The target is UDP-glucose 6-dehydrogenase from Bacteroidota: MEATENVNISQKVILVSEIEKYFEGNLEGKTIAMWGLAFKANTDDIREASSLDNINLLLQKGAKIVAYDLIAEENVRKLLGDKISYAKTMYDALEKADALFIATEWPEFKNPNFEMMAKKMNNKAIFDGRNMYPLEVPEQNGFYYKSIGRKTIQ

The starting minibinder is: PYDGVVAYFHRNLARIEQSPNPELARTIVVQFRLLRDVQRRLANGESRDVARDREVEGILARRLERLIDDLLQ

Predicted structure:
Amino acid sequence: MEATENVNISQKVILVSEIEKYFEGNLEGKTIAMWGLAFKANTDDIREASSLDNINLLLQKGAKIVAYDLIAEENVRKLLGDKISYAKTMYDALEKADALFIATEWPEFKNPNFEMMAKKMNNKAIFDGRNMYPLEVPEQNGFYYKSIGRKTIQ
Amino acid sequence: PYDGVVAYFHRNLARIEQSPNPELARTIVVQFRLLRDVQRRLANGESRDVARDREVEGILARRLERLIDDLLQ
Repeated sequence: MEATENVNISQKVILVSEIEKYFEGNLEGKTIAMWGLAFKANTDDIREASSLDNINLLLQKGAKIVAYDLIAEENVRKLLGDKISYAKTMYDALEKADALFIATEWPEFKNPNFEMMAKKMNNKAIFDGRNMYPLEVPEQNGFYYKSIGRKTIQ
Repeated sequence: PYDGVVAYFHRNLARIEQSPNPELARTIVVQFRLLRDVQRRLANGESRDVARDREVEGILARRLERLIDDLLQ
């Protein structure tokens, strides 16, 4: 029971450790954009969503978060309030973001304007918990791209 | 119960489509589509969780209204 729960917890937040590694162990003052807050698209259900665990851990490490979710924002505001910021559009979330964390598989995120993303972000870095893209797509657009179970694009 | 916000969207569609903020306009259209999708599921008996879809409908409607207000401001 305890060993299984510890493994499940570490797997749910593995991308936070990758973000921390990307910034050489220092997340203080970094802004992480989050696309998606619910555990899946088309729901407001944030119970047991890894997004909350990821947010809490990133905040604990000194990061700032700007989140965008079409549905789950209201429920997350009830829990987190002003501890994070909330964006009106997916690209507003990226303004001066140091990295993007994709937490929910929304169709809106599948074909983004990578040129606009690059212009808004401080770093061209994506940490994709949903494997939204074929590896060549972020690579051809010059993005550092970490996903689940696939090679890192540098 | 959300006929008012649906009417609000339609009433302002020309202003939304002609907005100098195209990314917010696009987000508003996506939000509206999602609202209508959940409303269709509820109306057609296709909802897998009616209580949750009613909650989602309210959330989508409230956010849609806020986004339109922001665009027209």

Every structure and binding outcome here comes from a prediction, not a measurement.

The binder's Val30 rests on target Leu70, and its Arg52 pairs with target Asp44. Its Arg63 lies against the target's Leu70, forms a salt bridge with Glu73 and hydrogen-bonds to the backbone of Ala87 and Lys88. Can V30Y, R52E and R63E be regarded as beneficial for engaging the target?

No, they are predicted to be highly detrimental. The binder docks differently, with Tyr30 on target Met90, Glu52 on target Lys119 and Glu63 on target Asn113. The original site's acidic residues probably repel the new glutamates. The starting design remains the baseline, the best design so far, on which each step is built.

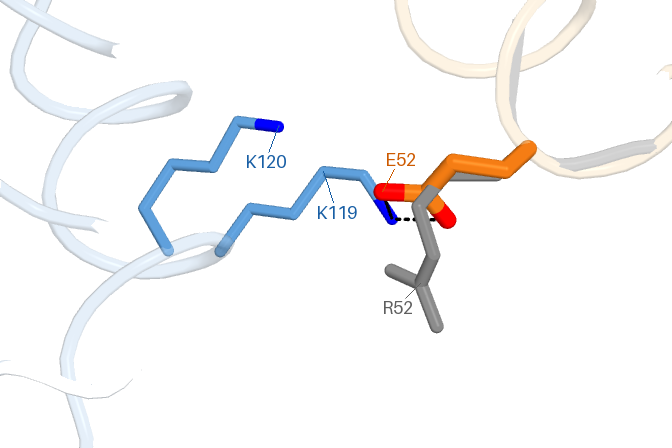
R52E near target Lys119 and Lys120, with the old binder laid onto the new pose (old side chain gray, new orange, target residues blue). Each close-up shows one of several predicted models, with close polar atoms joined by dashes; the description keeps to bonds found in a majority of the models.

Binder Glu23 touches target Tyr91 and Met116, while Leu24 meets target Thr89 and Leu67 meets target Lys88. Do E23I, L24P and L67S hurt binding?

Yes, predicted binding suffers badly, and no reliable pose emerges. Proline may distort the binder's second helix, though its effect is not isolated.

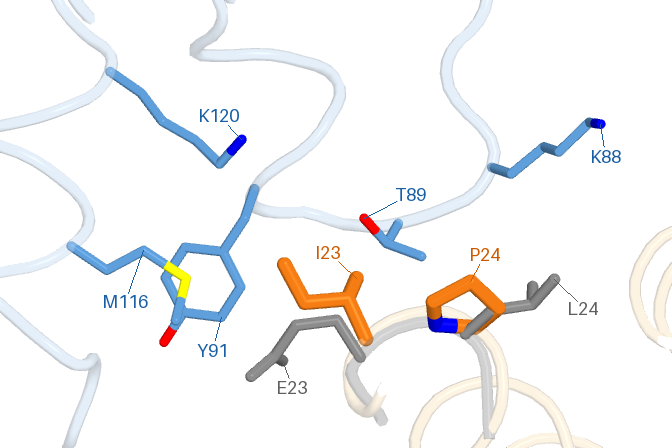
E23I and L24P, overlaid near target Thr89, Tyr91 and Met116.

Is complex formation favoured or disfavoured by L24A, R63Y and D70L, which replace the binder's partners for target Thr89, Glu73 and Lys88, respectively?

Strongly disfavoured in the prediction, which leaves the binder's placement uncertain. Neither tyrosine nor leucine can keep a salt bridge, a plausible cause.

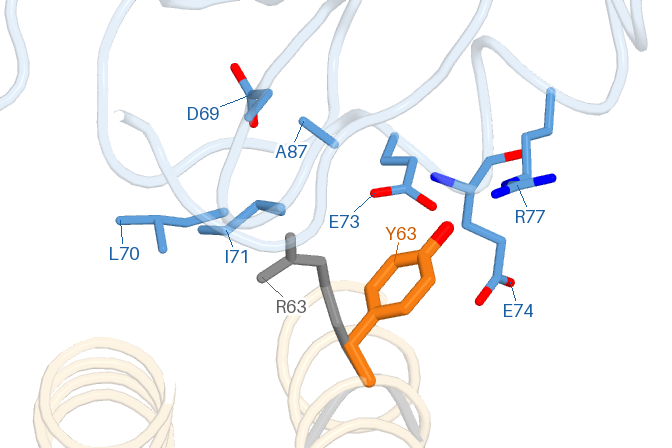
R63Y, overlaid near target Leu70, Glu73 and Ala87.

Binder Leu34 sits against target Leu70 and Trp106, Glu55 lies near target Asp44, and Arg63 pairs with target Glu73. How does predicted affinity respond to L34M, E55D and R63M?

It falls steeply, with no convincing complex. Methionine lacks arginine's charge and hydrogen-bond donors, and Asp55 presumably preserves the repulsion from target Asp44.

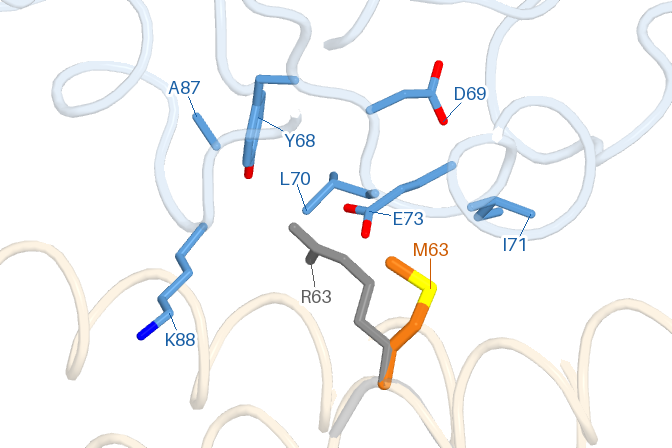
R63M, overlaid near target Leu70, Glu73 and Lys88.

What do E23I, E55D and R63E do to binding, given that the old residues neighbour target Tyr91, Asp44 and Glu73, respectively?

They greatly weaken predicted binding, and the pose is unresolved. In the baseline arrangement, Glu63 would face target Glu73, probably turning attraction into repulsion.

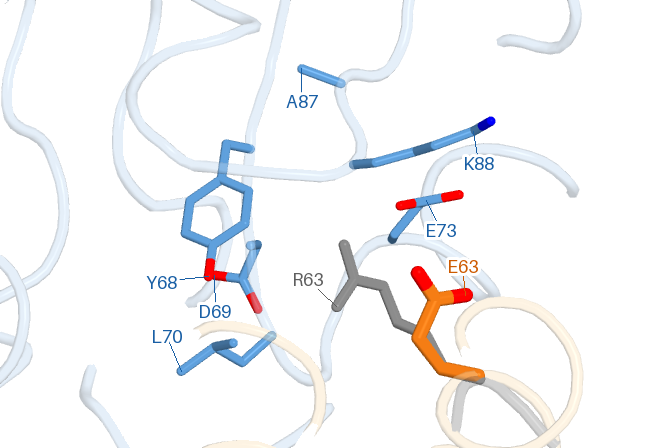
R63E, overlaid near target Asp69 and Glu73.

Binder Glu23, Leu34 and Leu67 lean on target Tyr91, Trp106 and Lys88, respectively. Can E23P, L34D and L67N be considered beneficial?

No, they are computed to be very harmful, leaving no trustworthy pose. Placing aspartate against a hydrophobic patch is likely costly, although the other changes may contribute.

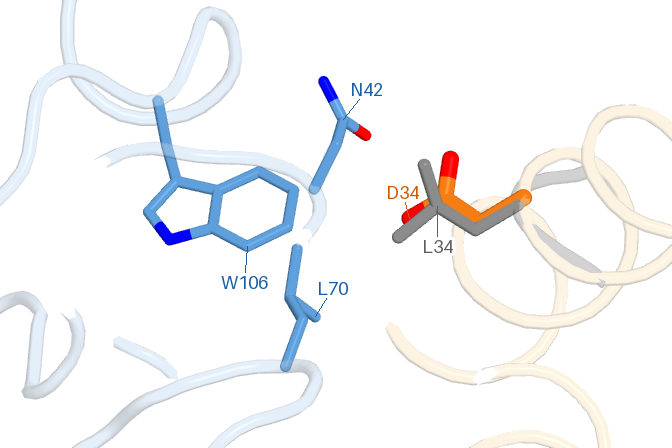
L34D, overlaid near target Leu70 and Trp106.

Binder Arg62 and Arg63 form salt bridges with target Glu74 and Glu73, and Leu67 touches target Lys88. Do R62Q, R63N and L67Q hurt binding?

Yes, modelled binding is much worse, and the binder cannot be placed reliably. Neutral amides can hydrogen-bond, but probably cannot replace positive charges opposite adjacent glutamates.

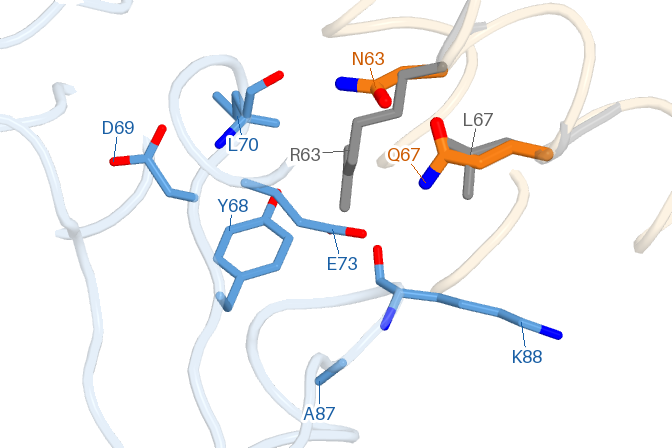
R63N and L67Q, overlaid near target Glu73 and Lys88.

Binder Leu24 and Val56 contact target Thr89 and Ile71, while Glu55 sits close to target Asp44. Do L24D, E55L and V56Q favour or disfavour the complex?

They are predicted to disfavour it heavily, with no dependable pose. Making nonpolar contacts polar may cost more than removing the like charge saves.

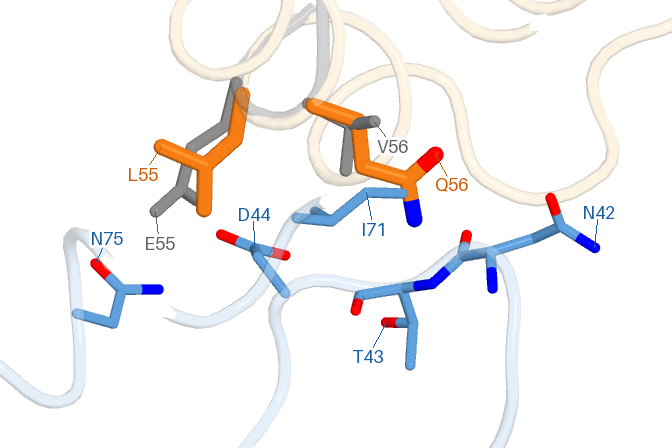
V56Q and E55L, overlaid near target Asp44 and Ile71.

What happens to predicted affinity with L24I, L34Q and R52S, which alter the binder's packing against target Thr89 and Trp106 and its salt bridge to target Asp44?

It drops sharply, and no clear docking emerges. A polar group at the hydrophobic patch and a lost charge pair could both be responsible.

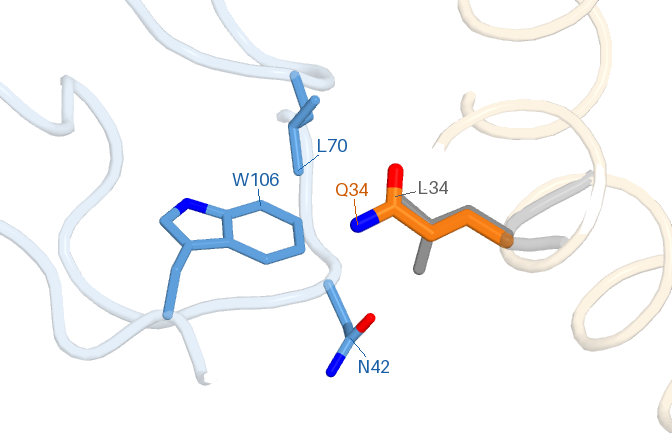
L34Q, overlaid near target Leu70 and Trp106.

Binder Arg62 pairs with target Glu74, Arg66 grazes target Glu73, and Asp70 pairs with target Lys88. What do R62Q, R66A and D70E do to binding?

They weaken it severely in the prediction, leaving the pose in doubt. Less positive charge near the target's glutamates may matter, as may the extra length of Glu70.

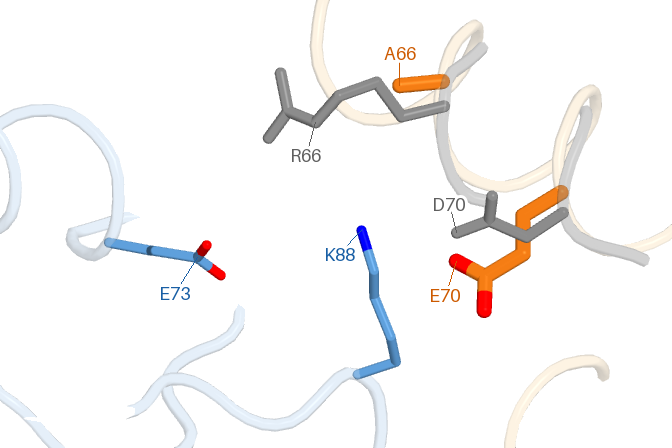
D70E and R66A beside target Glu73 and Lys88.

Can E23D alone, which shortens the binder side chain lying on target Tyr91 and Met116, be regarded as beneficial?

Yes, it is predicted to be beneficial, and it joins the baseline. Asp23 hydrogen-bonds to target Thr89 and nestles against Thr89 and Tyr91, while binder Arg26 gains contact with target Met90. The shorter side chain seems to position its carboxylate well enough to offset the nearby negative charge of target Asp92.

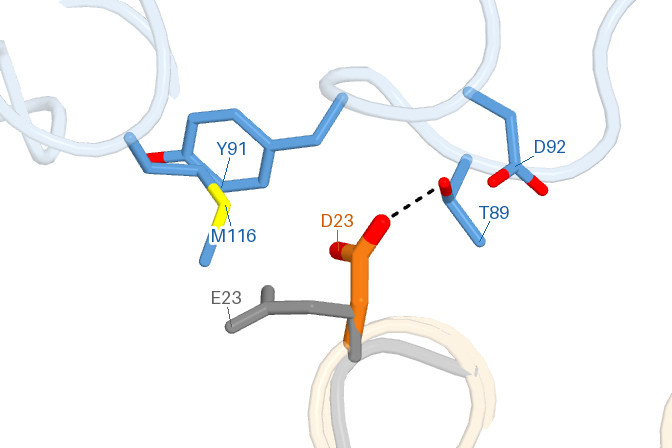
E23D beside target Thr89, Tyr91, Asp92 and Met116.

In this baseline, binder Val30 touches target Leu70, Arg52 pairs with target Asp44 and Asp45 but lies near target Arg47, and Glu55 faces target Asp44. Do V30I, R52K and E55R hurt binding?

No, they help predicted binding, and all are carried forward. Arg55 forms a salt bridge with target Asp44, Lys52 only brushes that loop, and Ile30 meets target Glu108. Turning repulsion into attraction at position 55 is a plausible reason, but this step does not isolate it.

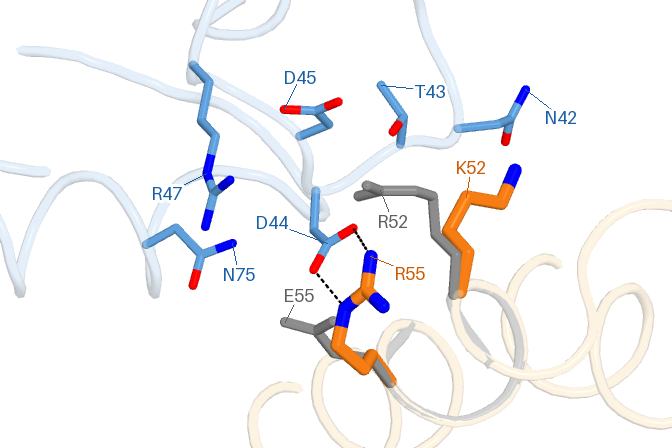
R52K and E55R beside target Asp44, Asp45 and Arg47.

Binder Ile59 lies on target Asp44 and Ile71, Arg63 holds target Glu73 and nearby backbone, and Asp70 pairs with target Lys88. Is complex formation favoured or disfavoured by I59V, R63I and D70N?

Strongly disfavoured, according to the prediction, which finds no credible pose. Lost salt bridges and backbone hydrogen bonds probably contribute, perhaps along with looser packing by valine.

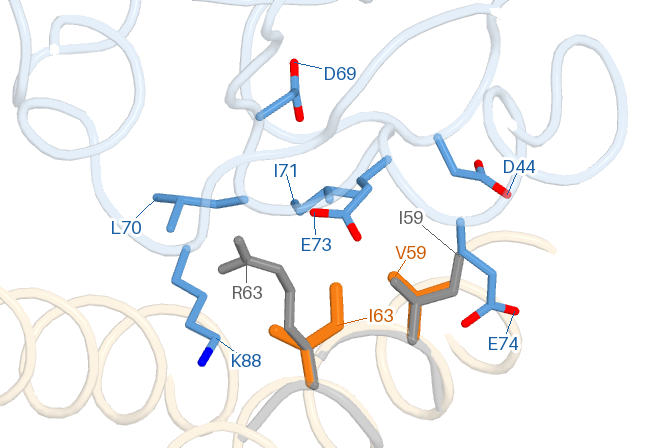
R63I and I59V, overlaid near target Asp44, Ile71 and Glu73.

Binder Asp23 contacts target Thr89 and Tyr91, Leu60 touches target Ile71, and Arg62 pairs with target Glu74. How do D23E, L60M and R62H affect predicted affinity?

It falls a long way. Glu23 keeps only target Tyr91, Met60 still meets target Ile71, and His62 makes no lasting contact. Binder Val56 also loses target Asp44, and Arg63 releases the backbone of target Ala87. Undoing the earlier gain at position 23 and losing a salt bridge likely both count.

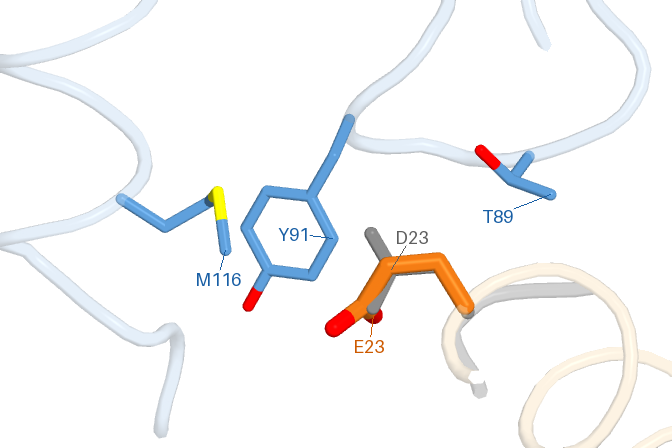
D23E beside target Thr89, Tyr91 and Met116.

Binder Gln31 hydrogen-bonds to the backbone of target Leu70, whereas binder Ile28 and Val50 have no consistent target contact. What do I28V, Q31A and V50P do to binding?

They strengthen predicted binding and enter the baseline. Ala31 only skims target Leu70, and Val28 and Pro50 stay out of the interface. Binder Ile30 now reaches Leu70, and Arg63 gains hydrogen bonds to the backbone of target Asp69 and Leu70 while giving up that of Lys88. Binder Leu34 loses target Leu70, and Leu67 loses target Lys88. The smaller alanine may let the helices resettle, but no single change can be credited.

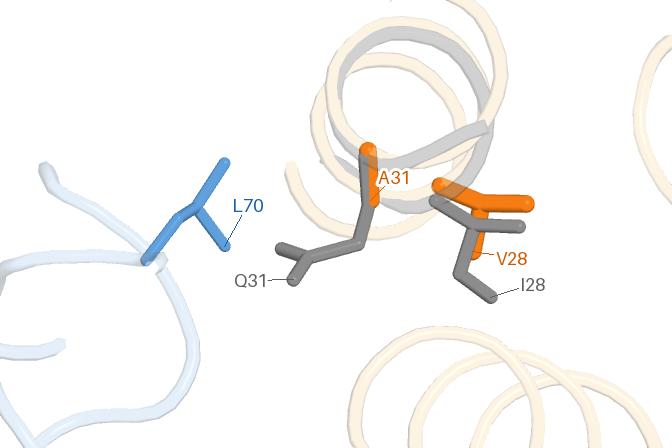
Q31A and I28V with target Leu70.

Binder Arg26 touches target Met90 and pairs with target Glu108, while Arg62 and Arg63 pair with target Glu74 and Glu73. Can R26L, R62K and R63F be regarded as beneficial?

No, they are predicted to be very detrimental, with no well-defined complex. Lysine keeps its charge, but leucine and phenylalanine cannot reproduce arginine's polar contacts, which probably explains the loss.

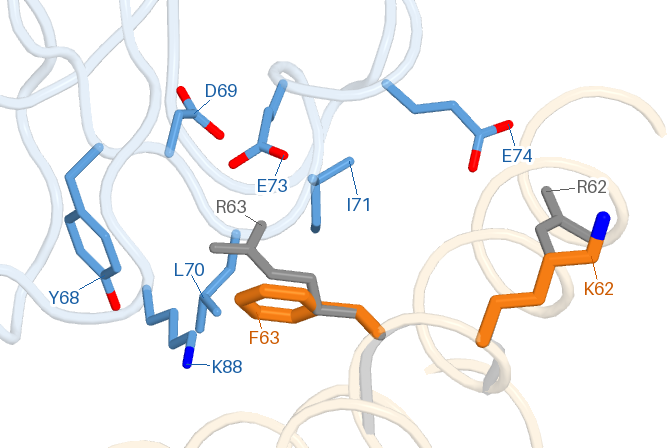
R63F and R62K, overlaid near target Leu70, Glu73 and Glu74.

Which design is best overall?

The one carrying E23D, I28V, V30I, Q31A, V50P, R52K and E55R, which has a confidently modelled interface and is predicted to bind far better than the start: PYDGVVAYFHRNLARIEQSPNPDLARTVVIAFRLLRDVQRRLANGESRDPAKDRRVEGILARRLERLIDDLLQ

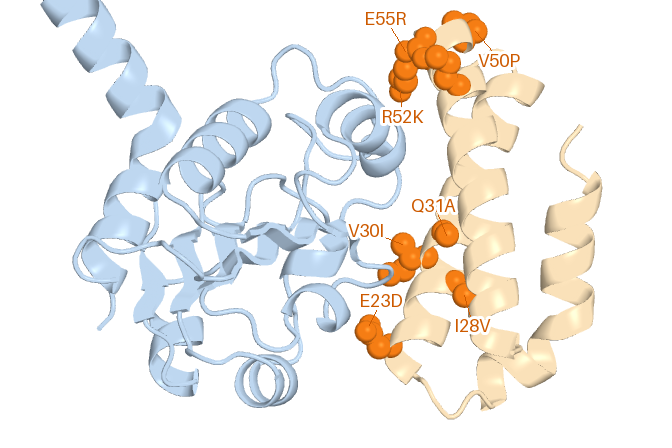
The final complex, with the target pale blue, the binder pale orange and side chains that differ from the start as orange spheres.

What does this target want from a binder?

The predictions favour positive charge facing its acidic residues: binder Arg26, Arg55, Arg62 and Arg63 opposite target Glu108, Asp44, Glu74 and Glu73, respectively. Arg63 looks central because it also grips the target's backbone. Short acids suit binder position 70, opposite target Lys88, and position 23, beside target Thr89, the only preference tested alone.

They also favour nonpolar packing, with binder Leu24 on target Thr89, Ile30 on target Leu70, Leu34 on target Trp106, and Val56, Ile59 and Leu60 around target Ile71. Although the evidence comes from combined changes, the predictions argue against replacing binder Arg62, Arg63 or Asp70, leaving an acid at position 55, putting proline at 23 or 24, or making positions 24, 34 and 56 polar.